The target is a response regulatory domain-containing protein from the Microgenomates group, or possibly one domain of it.

Target sequence: MKSILLVEDDLDIQTIYSQKLELEGYKVLLASDAHQGLSILKSDHQDLILLDIMLPGKINGFEFLEYIKKDEKLKNIPIIVLTNLDTEKESALRLGARDYLIKANTNLNEIVAKVKKYI

Starting nanobody sequence: QVQLQESGGGLVQAGGSLRLSCAASGQLSDVLAMGWFRQAPGKEREFVALIRLFSGRTYYADSVQGRFTISRDNAETTVYLQMNSLKPEDTAVYYCAASEKIGARRASQFNYWGQGTQVTVSS

Modelled complex:
């Protein structure tokens, strides 16, 4: 069973996205900020990361992306950015994100299709 | 596959109230949010209010905050807009809209639309 880390601070979005992905046969772990996401990655293998770059706390989503891509054990995990910020696609892809989706423009089936593309 | 039917529009004096209703029917299982937009003559359609169907969380445009209330009948798929302290500037065609996208806030992000109901606020 493939495992997905969802880094997202909106509780409605956490619930809606994780329920859909679990119905599709994925295990989903939830983090509400970058620190929680890094903690999970230290203790659990993840096959894919869904990342909102608009995160609360001291570590922003771009810093999280950089941490992952500089770590030899983690850098090959595909990261899909899933966010409402619509101006940072080029920057996120340059930092190593595999894809960039706007939450307000993307339905649940489209999220599943993108996940299946990478795992 | 989703049909939206508005009702409750009309003519009202400034300071008055109206309640709009939007009855949703069809295949609603993928609808994550419902809301209201409005369009005055010669202007673009603008966001008014939204309710997320999963949680009941609501969002309002600044221009209506504190005067309008969006709500929903949990036993039915009807969404209401209670409009209090109406101003002539609220005069517009009001559209019910529904989206399959949890983050939708702009008109282009809504999948389904009603035909609209006219609200006219006289001074």
């Amino acid at each position: 069973m493939k495992s997905i880390l969802l880094v997202e601070d909106d509780l409605d979005i956490q619930t809606i996205y994780s329920q859909k992905l679990e119905l599709e046969g994925y295990k989903v772990l939830l983090a509400s900020d970058a620190h929680q996401g890094l903690s999970i990655l230290k203790s659990d293998h993840q096959d894919l990361i869904l990342l909102d770059i608009m995160l609360p706390g001291k570590i922003n989503g771009f810093e999280f992306l950089e941490y992952i891509k500089k770590d030899e054990k983690l850098k090959n995990i595909p990261i899909i950015v899933l966010t409402n910020l619509d101006t940072e696609k080029e920057s996120a892809l340059r930092l190593g994100a595999r894809d960039y989706l706007i939450k307000a423009n993307t339905n649940l089936n489209e999220i599943v299709a993108k996940v299946k593309k990478y795992i | 596959q989703v049909q939206l039917q508005e009702s409750g529009g009309g003519l009202v004096q400034a300071g008055g109230s109206l309640r709009l209703s939007c009855a949703a029917s069809g295949q609603l299982s993928d609808v994550l949010a419902m809301g209201w937009f409005r369009q005055a003559p010669g202007k673009e359609r603008e966001f008014v209010a939204l309710i997320r169907l999963f949680s009941g969380r609501t969002y309002y445009a600044d221009s209506v905050q504190g005067r309008f209330t969006i709500s929903r009948d949990n036993a039915e798929t009807t969404v209401y807009l209670q409009m209090n302290s109406l101003k002539p500037e609220d005069t517009a065609v009001y559209y019910c809209a529904a989206s399959e996208k949890i983050g939708a806030r702009r008109a282009s992000q809504f999948n389904y639309w009603g035909q609209g109901t006219q609200v006219t606020v006289s001074s």

Numbering is sequential along each chain, with no antibody scheme. The site includes the target's acidic Asp10 and Asp12, a helical surface around Ile13 and Ile16, and the stretch around Ala104 to Leu108. The nanobody reaches it mainly through CDR2 and CDR3. All structures and outcomes here are computed rather than measured by experiment. Each candidate is made from, and compared with, the best design so far, called the parent. Mutations always refer to the binder.

Do p.Phe54Arg and p.Arg57Leu, both in CDR2, make this binder stickier to the target?

Result: No, it is predicted to be far less sticky. In the parent, Phe54 rests against target Thr15 and Ile16, while Arg57 forms salt bridges with target Asp10 and Asp12. The candidate cannot be placed reliably, and either mutation could be responsible.

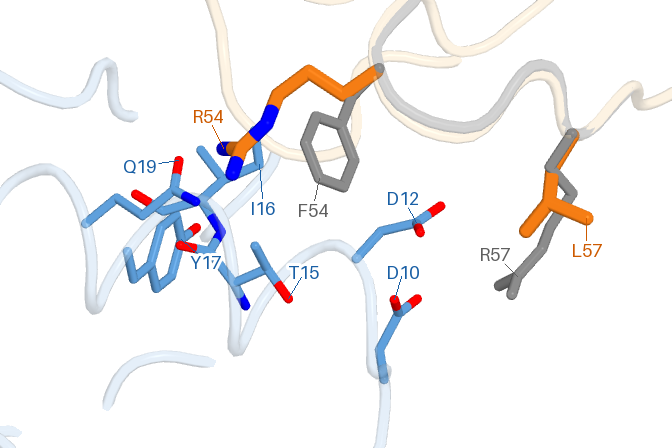
The p.Phe54Arg and p.Arg57Leu candidate is laid onto the parent's pose, with old side chains gray, new ones orange and target residues, including Asp10, Asp12 and Ile16, blue. Only one of the repeated predictions is pictured each time, with dashes for its possible hydrogen bonds; a bond that most other predictions lack is treated as absent in the text.

Is p.Arg57Lys in CDR2 likely to hurt the interaction?

Result: No, it is predicted to help, and this candidate becomes the parent. Lysine gives up the arginine's salt bridges and only grazes target Asp12, but binder Arg106 gains a salt bridge with target Asp86. That new pairing may outweigh the loss.

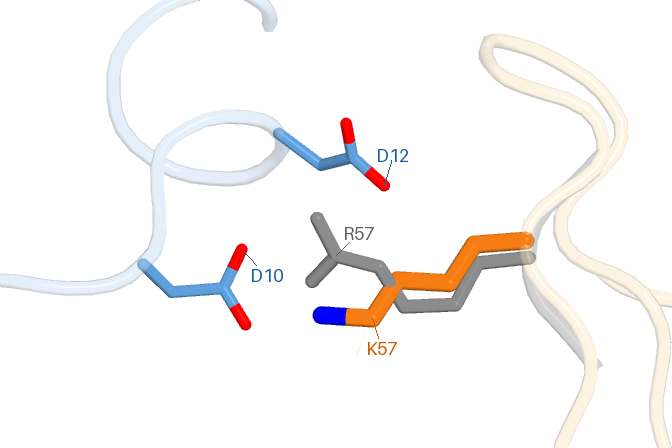
The p.Arg57Lys mutation is shown with target Asp10 and Asp12.

Does p.Arg52Lys in CDR2 tend to improve or spoil binding?

Result: It badly spoils predicted binding. Binder Arg52 bridges target Asp10 and Asp12, and lysine leaves no dependable binding arrangement. Since the charge is unchanged, arginine's reach and broad hydrogen-bonding head probably matter.

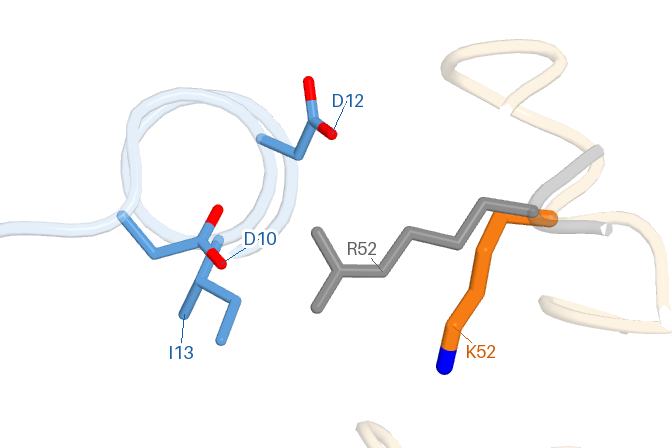
The p.Arg52Lys mutation is shown with target Asp10, Asp12 and Ile13.

Will the target be bound less tightly after p.Lys101Leu in CDR3?

Result: Yes, far less tightly, by prediction. Binder Lys101 lies along the target from Ala104 to Asn107. A shorter, branched leucine may suit this mostly polar stretch poorly, although the candidate's placement is too uncertain to tell.

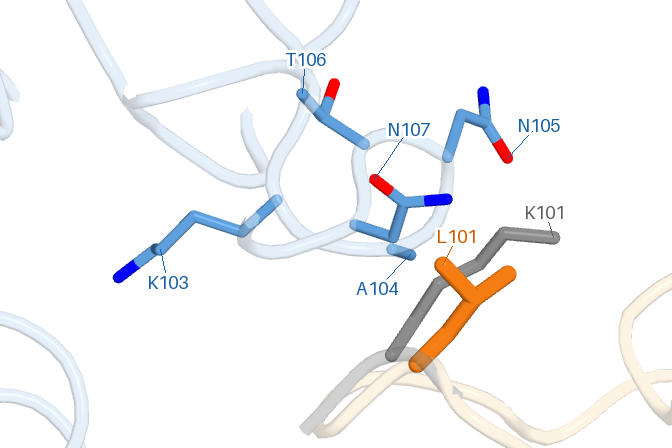
The p.Lys101Leu mutation is shown with target Lys103 through Asn107.

Do p.Glu100Leu and p.Arg106Lys, both in CDR3, damage binding?

Result: They do; predicted binding suffers. In the parent, Glu100 just brushes target Asn107, and Arg106 pairs with target Asp86. The new contacts cannot be assigned with confidence, and the mutations' effects cannot be separated.

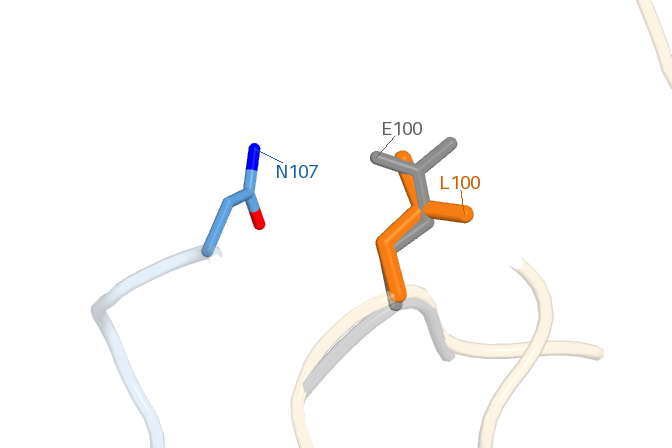
The p.Glu100Leu mutation is shown with target Asn107.

Can you order p.Phe54Asp with p.Ser55Asp in CDR2 without worrying about losing binding?

Result: No, binding is expected to drop sharply. The mutations remove the ring lying against target Ile16 and the serine that hydrogen-bonds to target Asp12. No trustworthy complex emerges, plausibly because packing is lost and negative charge is added beside an acidic patch.

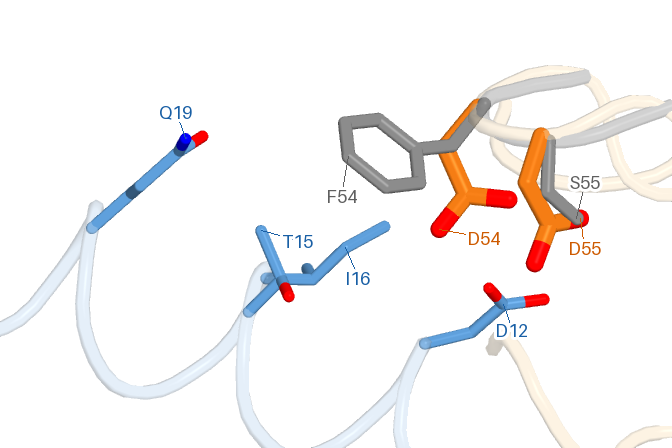
The p.Phe54Asp and p.Ser55Asp candidate is laid onto the parent's pose beside target Asp12, Thr15 and Ile16.

Does p.Gly103Asp in CDR3 make the binder stickier?

Result: Yes, it is predicted to be far stickier, and it becomes the parent. Glycine hardly meets target Asn84 and Ala104. Aspartate fits against both, hydrogen-bonds to that asparagine and forms a salt bridge with target Lys103, while binder Leu32 gains contact with target Ile16. These gains apparently outweigh the nearby negative charge of target Asp10 and the loss of binder Arg106's salt bridge.

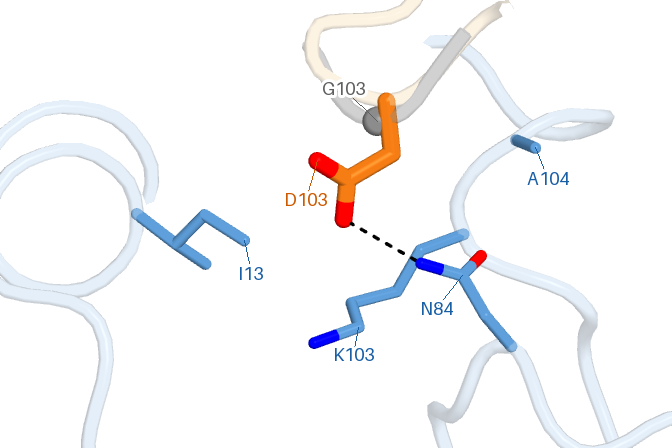
The p.Gly103Asp mutation is shown with target Asn84, Lys103 and Ala104.

Is p.Phe54Val in CDR2 likely to hurt the interaction?

Result: No, the predicted interaction stays about the same, and the parent is kept. Valine loses target Thr15 but retains contact with target Asp12 and Ile16, suggesting that a smaller hydrophobic side chain is enough.

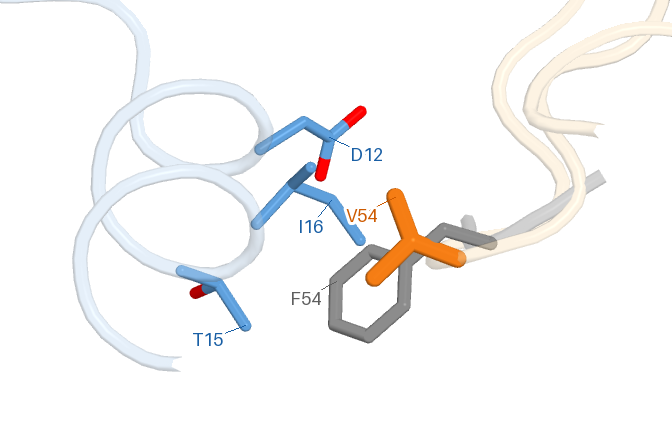
The p.Phe54Val mutation is shown with target Asp12, Thr15 and Ile16.

With Asp103 now in the binder, does p.Arg52Lys tend to improve or spoil binding?

Result: It again spoils predicted binding severely. The parent's arginine still pairs with target Asp10 and Asp12, and the lysine candidate finds no convincing placement. The added CDR3 contacts do not seem to compensate.

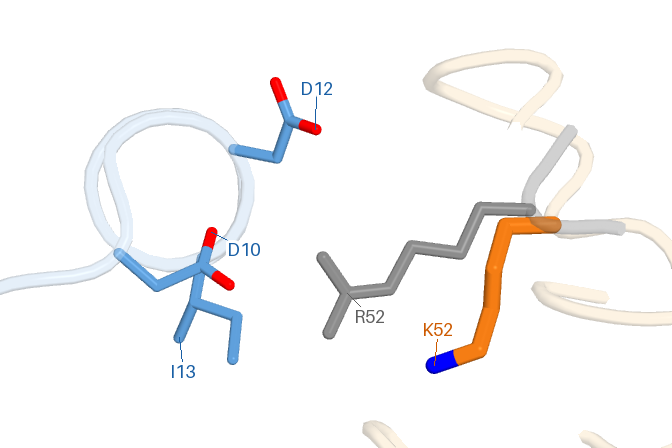
The p.Arg52Lys mutation appears beside target Asp10, Asp12 and Ile13.

Will the target be bound less tightly after p.Ala107Pro and p.Asn111Asp in CDR3?

Result: No, the prediction is for tighter binding, and both mutations carry forward. Neither position makes lasting contact with the target before or after, so contacts do not explain the gain. Proline might stiffen the loop, but neither mutation is tested alone.

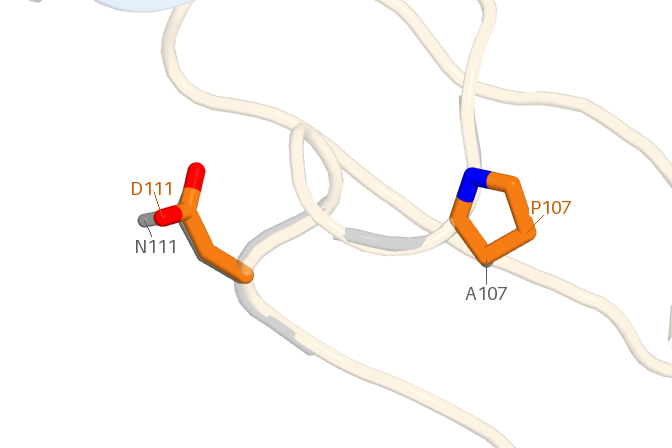
The p.Ala107Pro and p.Asn111Asp mutations are shown, with no target residue close enough to draw.

Does p.Lys101Tyr in CDR3 damage binding?

Result: It does; modelled binding suffers greatly. Tyrosine keeps the lysine's contacts with target Ala104 through Thr106 and adds target Asn107, to which binder Glu100 now hydrogen-bonds. These contacts do not account for the drop. Together with the leucine result, it suggests that lysine's charge or flexibility matters.

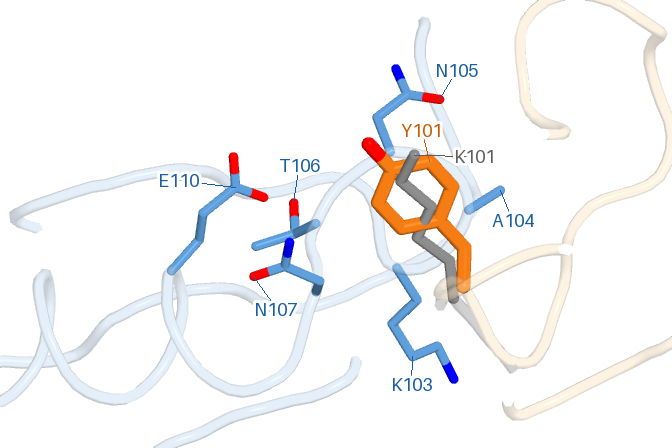
The p.Lys101Tyr mutation is shown with target Lys103 through Asn107 and Glu110.

Can you order p.Ala33Val in CDR1 with p.Phe54Val in CDR2 without worrying about losing binding?

Result: Yes, binding is predicted to hold steady, and the parent stays. Binder position 33 has no consistent target contact with either side chain, and Val54 again keeps target Asp12 and Ile16. Binder Ile102 and Asp103 gain packing against target Tyr17 and Lys103, respectively, without a clear net benefit.

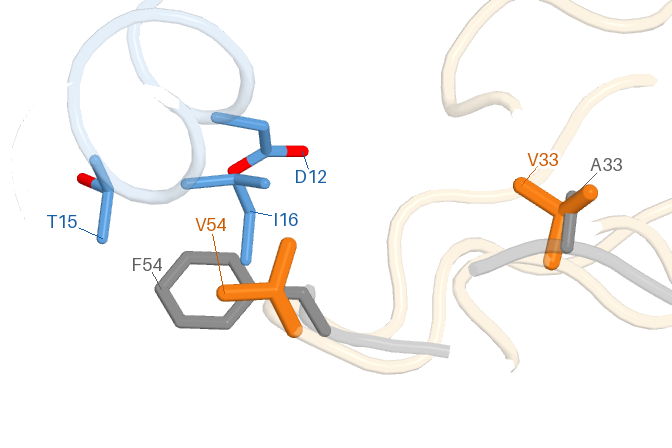
The p.Phe54Val and p.Ala33Val mutations are shown with target Asp12, Thr15 and Ile16.

Does p.Ala104Phe in CDR3 make the binder stickier?

Result: No, it is modelled as far less sticky. The binder's alanine lightly touches the target's own Ala104. Phenylalanine finds no stable contact, and neighboring binder Asp103 loses its packing against target Asn84 and Ala104, so the bulky ring may displace the loop.

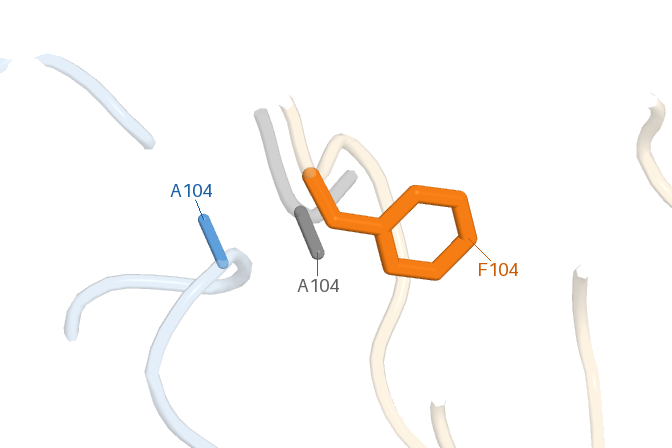
The binder's p.Ala104Phe mutation is shown with target Ala104.

Is p.Phe54Trp in CDR2 likely to hurt the interaction?

Result: Yes, it is predicted to hurt. Tryptophan still lies against target Thr15 and Ile16 but loses target Asp12. Since valine is tolerated, the larger ring may simply fit this spot less well.

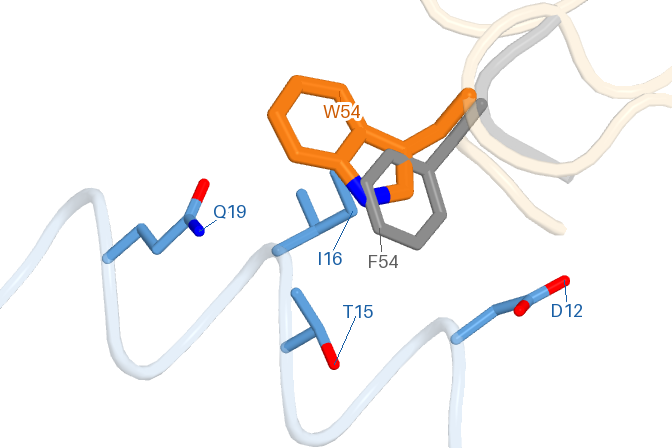
The p.Phe54Trp mutation is shown with target Asp12, Thr15, Ile16 and Gln19.

Do p.Ser55Leu in CDR2 and p.Asp103Leu in CDR3 tend to improve or spoil binding?

Result: They greatly spoil computed binding. Binder Leu55 touches target Asp12 without serine's hydrogen bond, and binder Phe54 loses contact with that aspartate. Binder Leu103 sits against target Ile13, Lys103 and Ala104 but forfeits the salt bridge and the hydrogen bond to target Asn84. Nonpolar packing seems a poor substitute for these polar interactions, though each mutation's share is unknown.

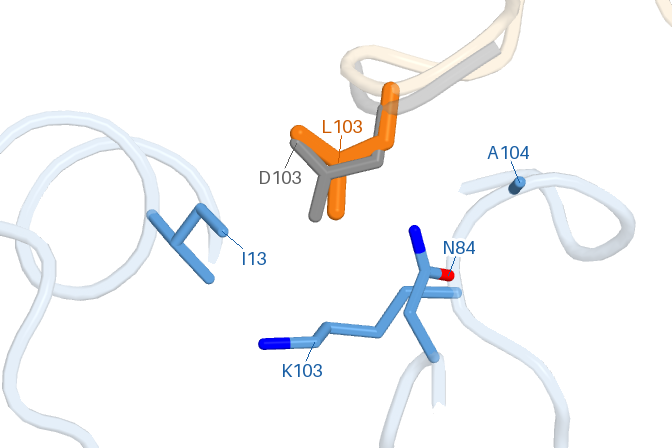
The p.Asp103Leu mutation is shown with target Ile13, Asn84, Lys103 and Ala104.

Will the target be bound less tightly after p.Phe54Val alone in the current parent?

Result: No, it is predicted to be bound about equally tightly, and the parent is retained. Valine once more keeps target Asp12 and Ile16 while losing Thr15, and binder Asp103 adds packing against target Lys103.

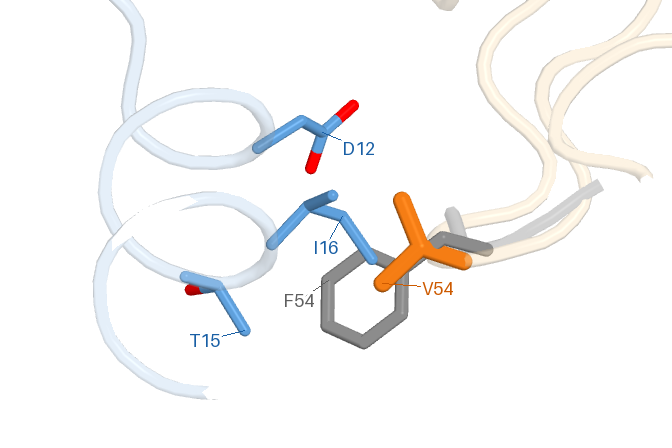
The p.Phe54Val mutation appears beside target Asp12, Thr15 and Ile16.

Does p.Asp30Glu in CDR1 damage binding?

Result: It doesn't; predicted binding is stable, and the parent stands. Aspartate has no persistent target contact, whereas the longer glutamate hydrogen-bonds to target Asn109. That bond may add little because it competes with water.

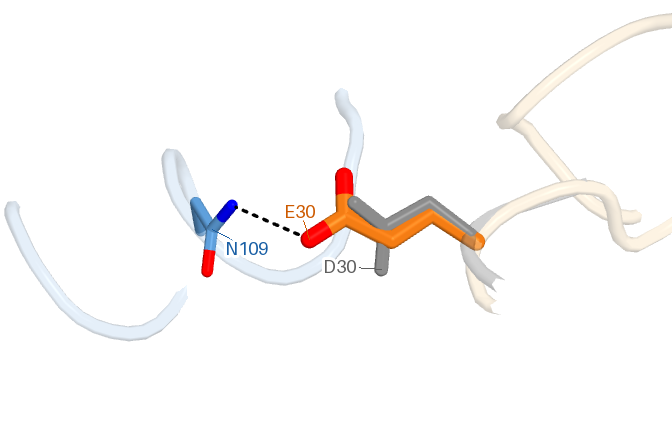
The p.Asp30Glu mutation is shown with target Asn109.

The best design overall carries p.Arg57Lys, p.Gly103Asp, p.Ala107Pro and p.Asn111Asp. It is predicted to bind far better than the starting nanobody, with a confidently modelled interface.

Final sequence: QVQLQESGGGLVQAGGSLRLSCAASGQLSDVLAMGWFRQAPGKEREFVALIRLFSGKTYYADSVQGRFTISRDNAETTVYLQMNSLKPEDTAVYYCAASEKIDARRPSQFDYWGQGTQVTVSS

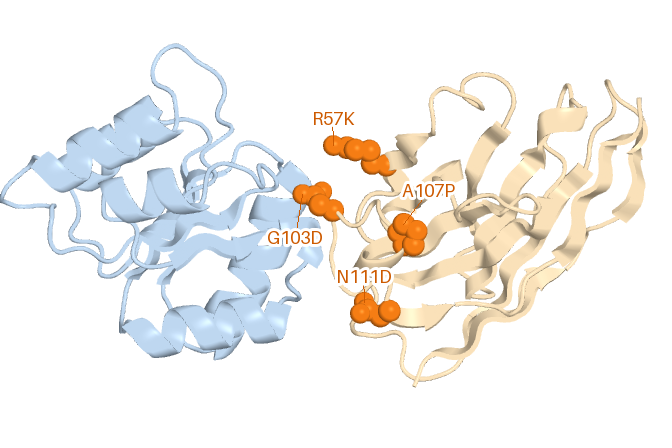
The whole final complex is shown with the target pale blue, the binder pale orange and side chains that differ from the start as orange spheres.

The predictions favor a binder that meets this target's charges with well-placed partners. They call for arginine at binder position 52, facing target Asp10 and Asp12, and aspartate at 103, facing target Lys103 and Asn84. Lysine is preferred at binder position 101, along target Ala104 to Thr106, and phenylalanine or valine at 54, against target Ile16. Binder Ser55 and Gln109 hydrogen-bond to target Asp12 and Asn105, respectively, and binder Leu32 and Ile102 supply hydrophobic packing, though none of these is tested alone. Lysine is favored over arginine at binder position 57, and Pro107 with Asp111 helps as a pair.

In the binder, the predictions argue against lysine at 52, leucine or tyrosine at 101, tryptophan at 54 and a bulky ring at 104. They also disfavor, as combinations, Arg54 with Leu57, Asp54 with Asp55, Leu100 with Lys106, and Leu55 with Leu103.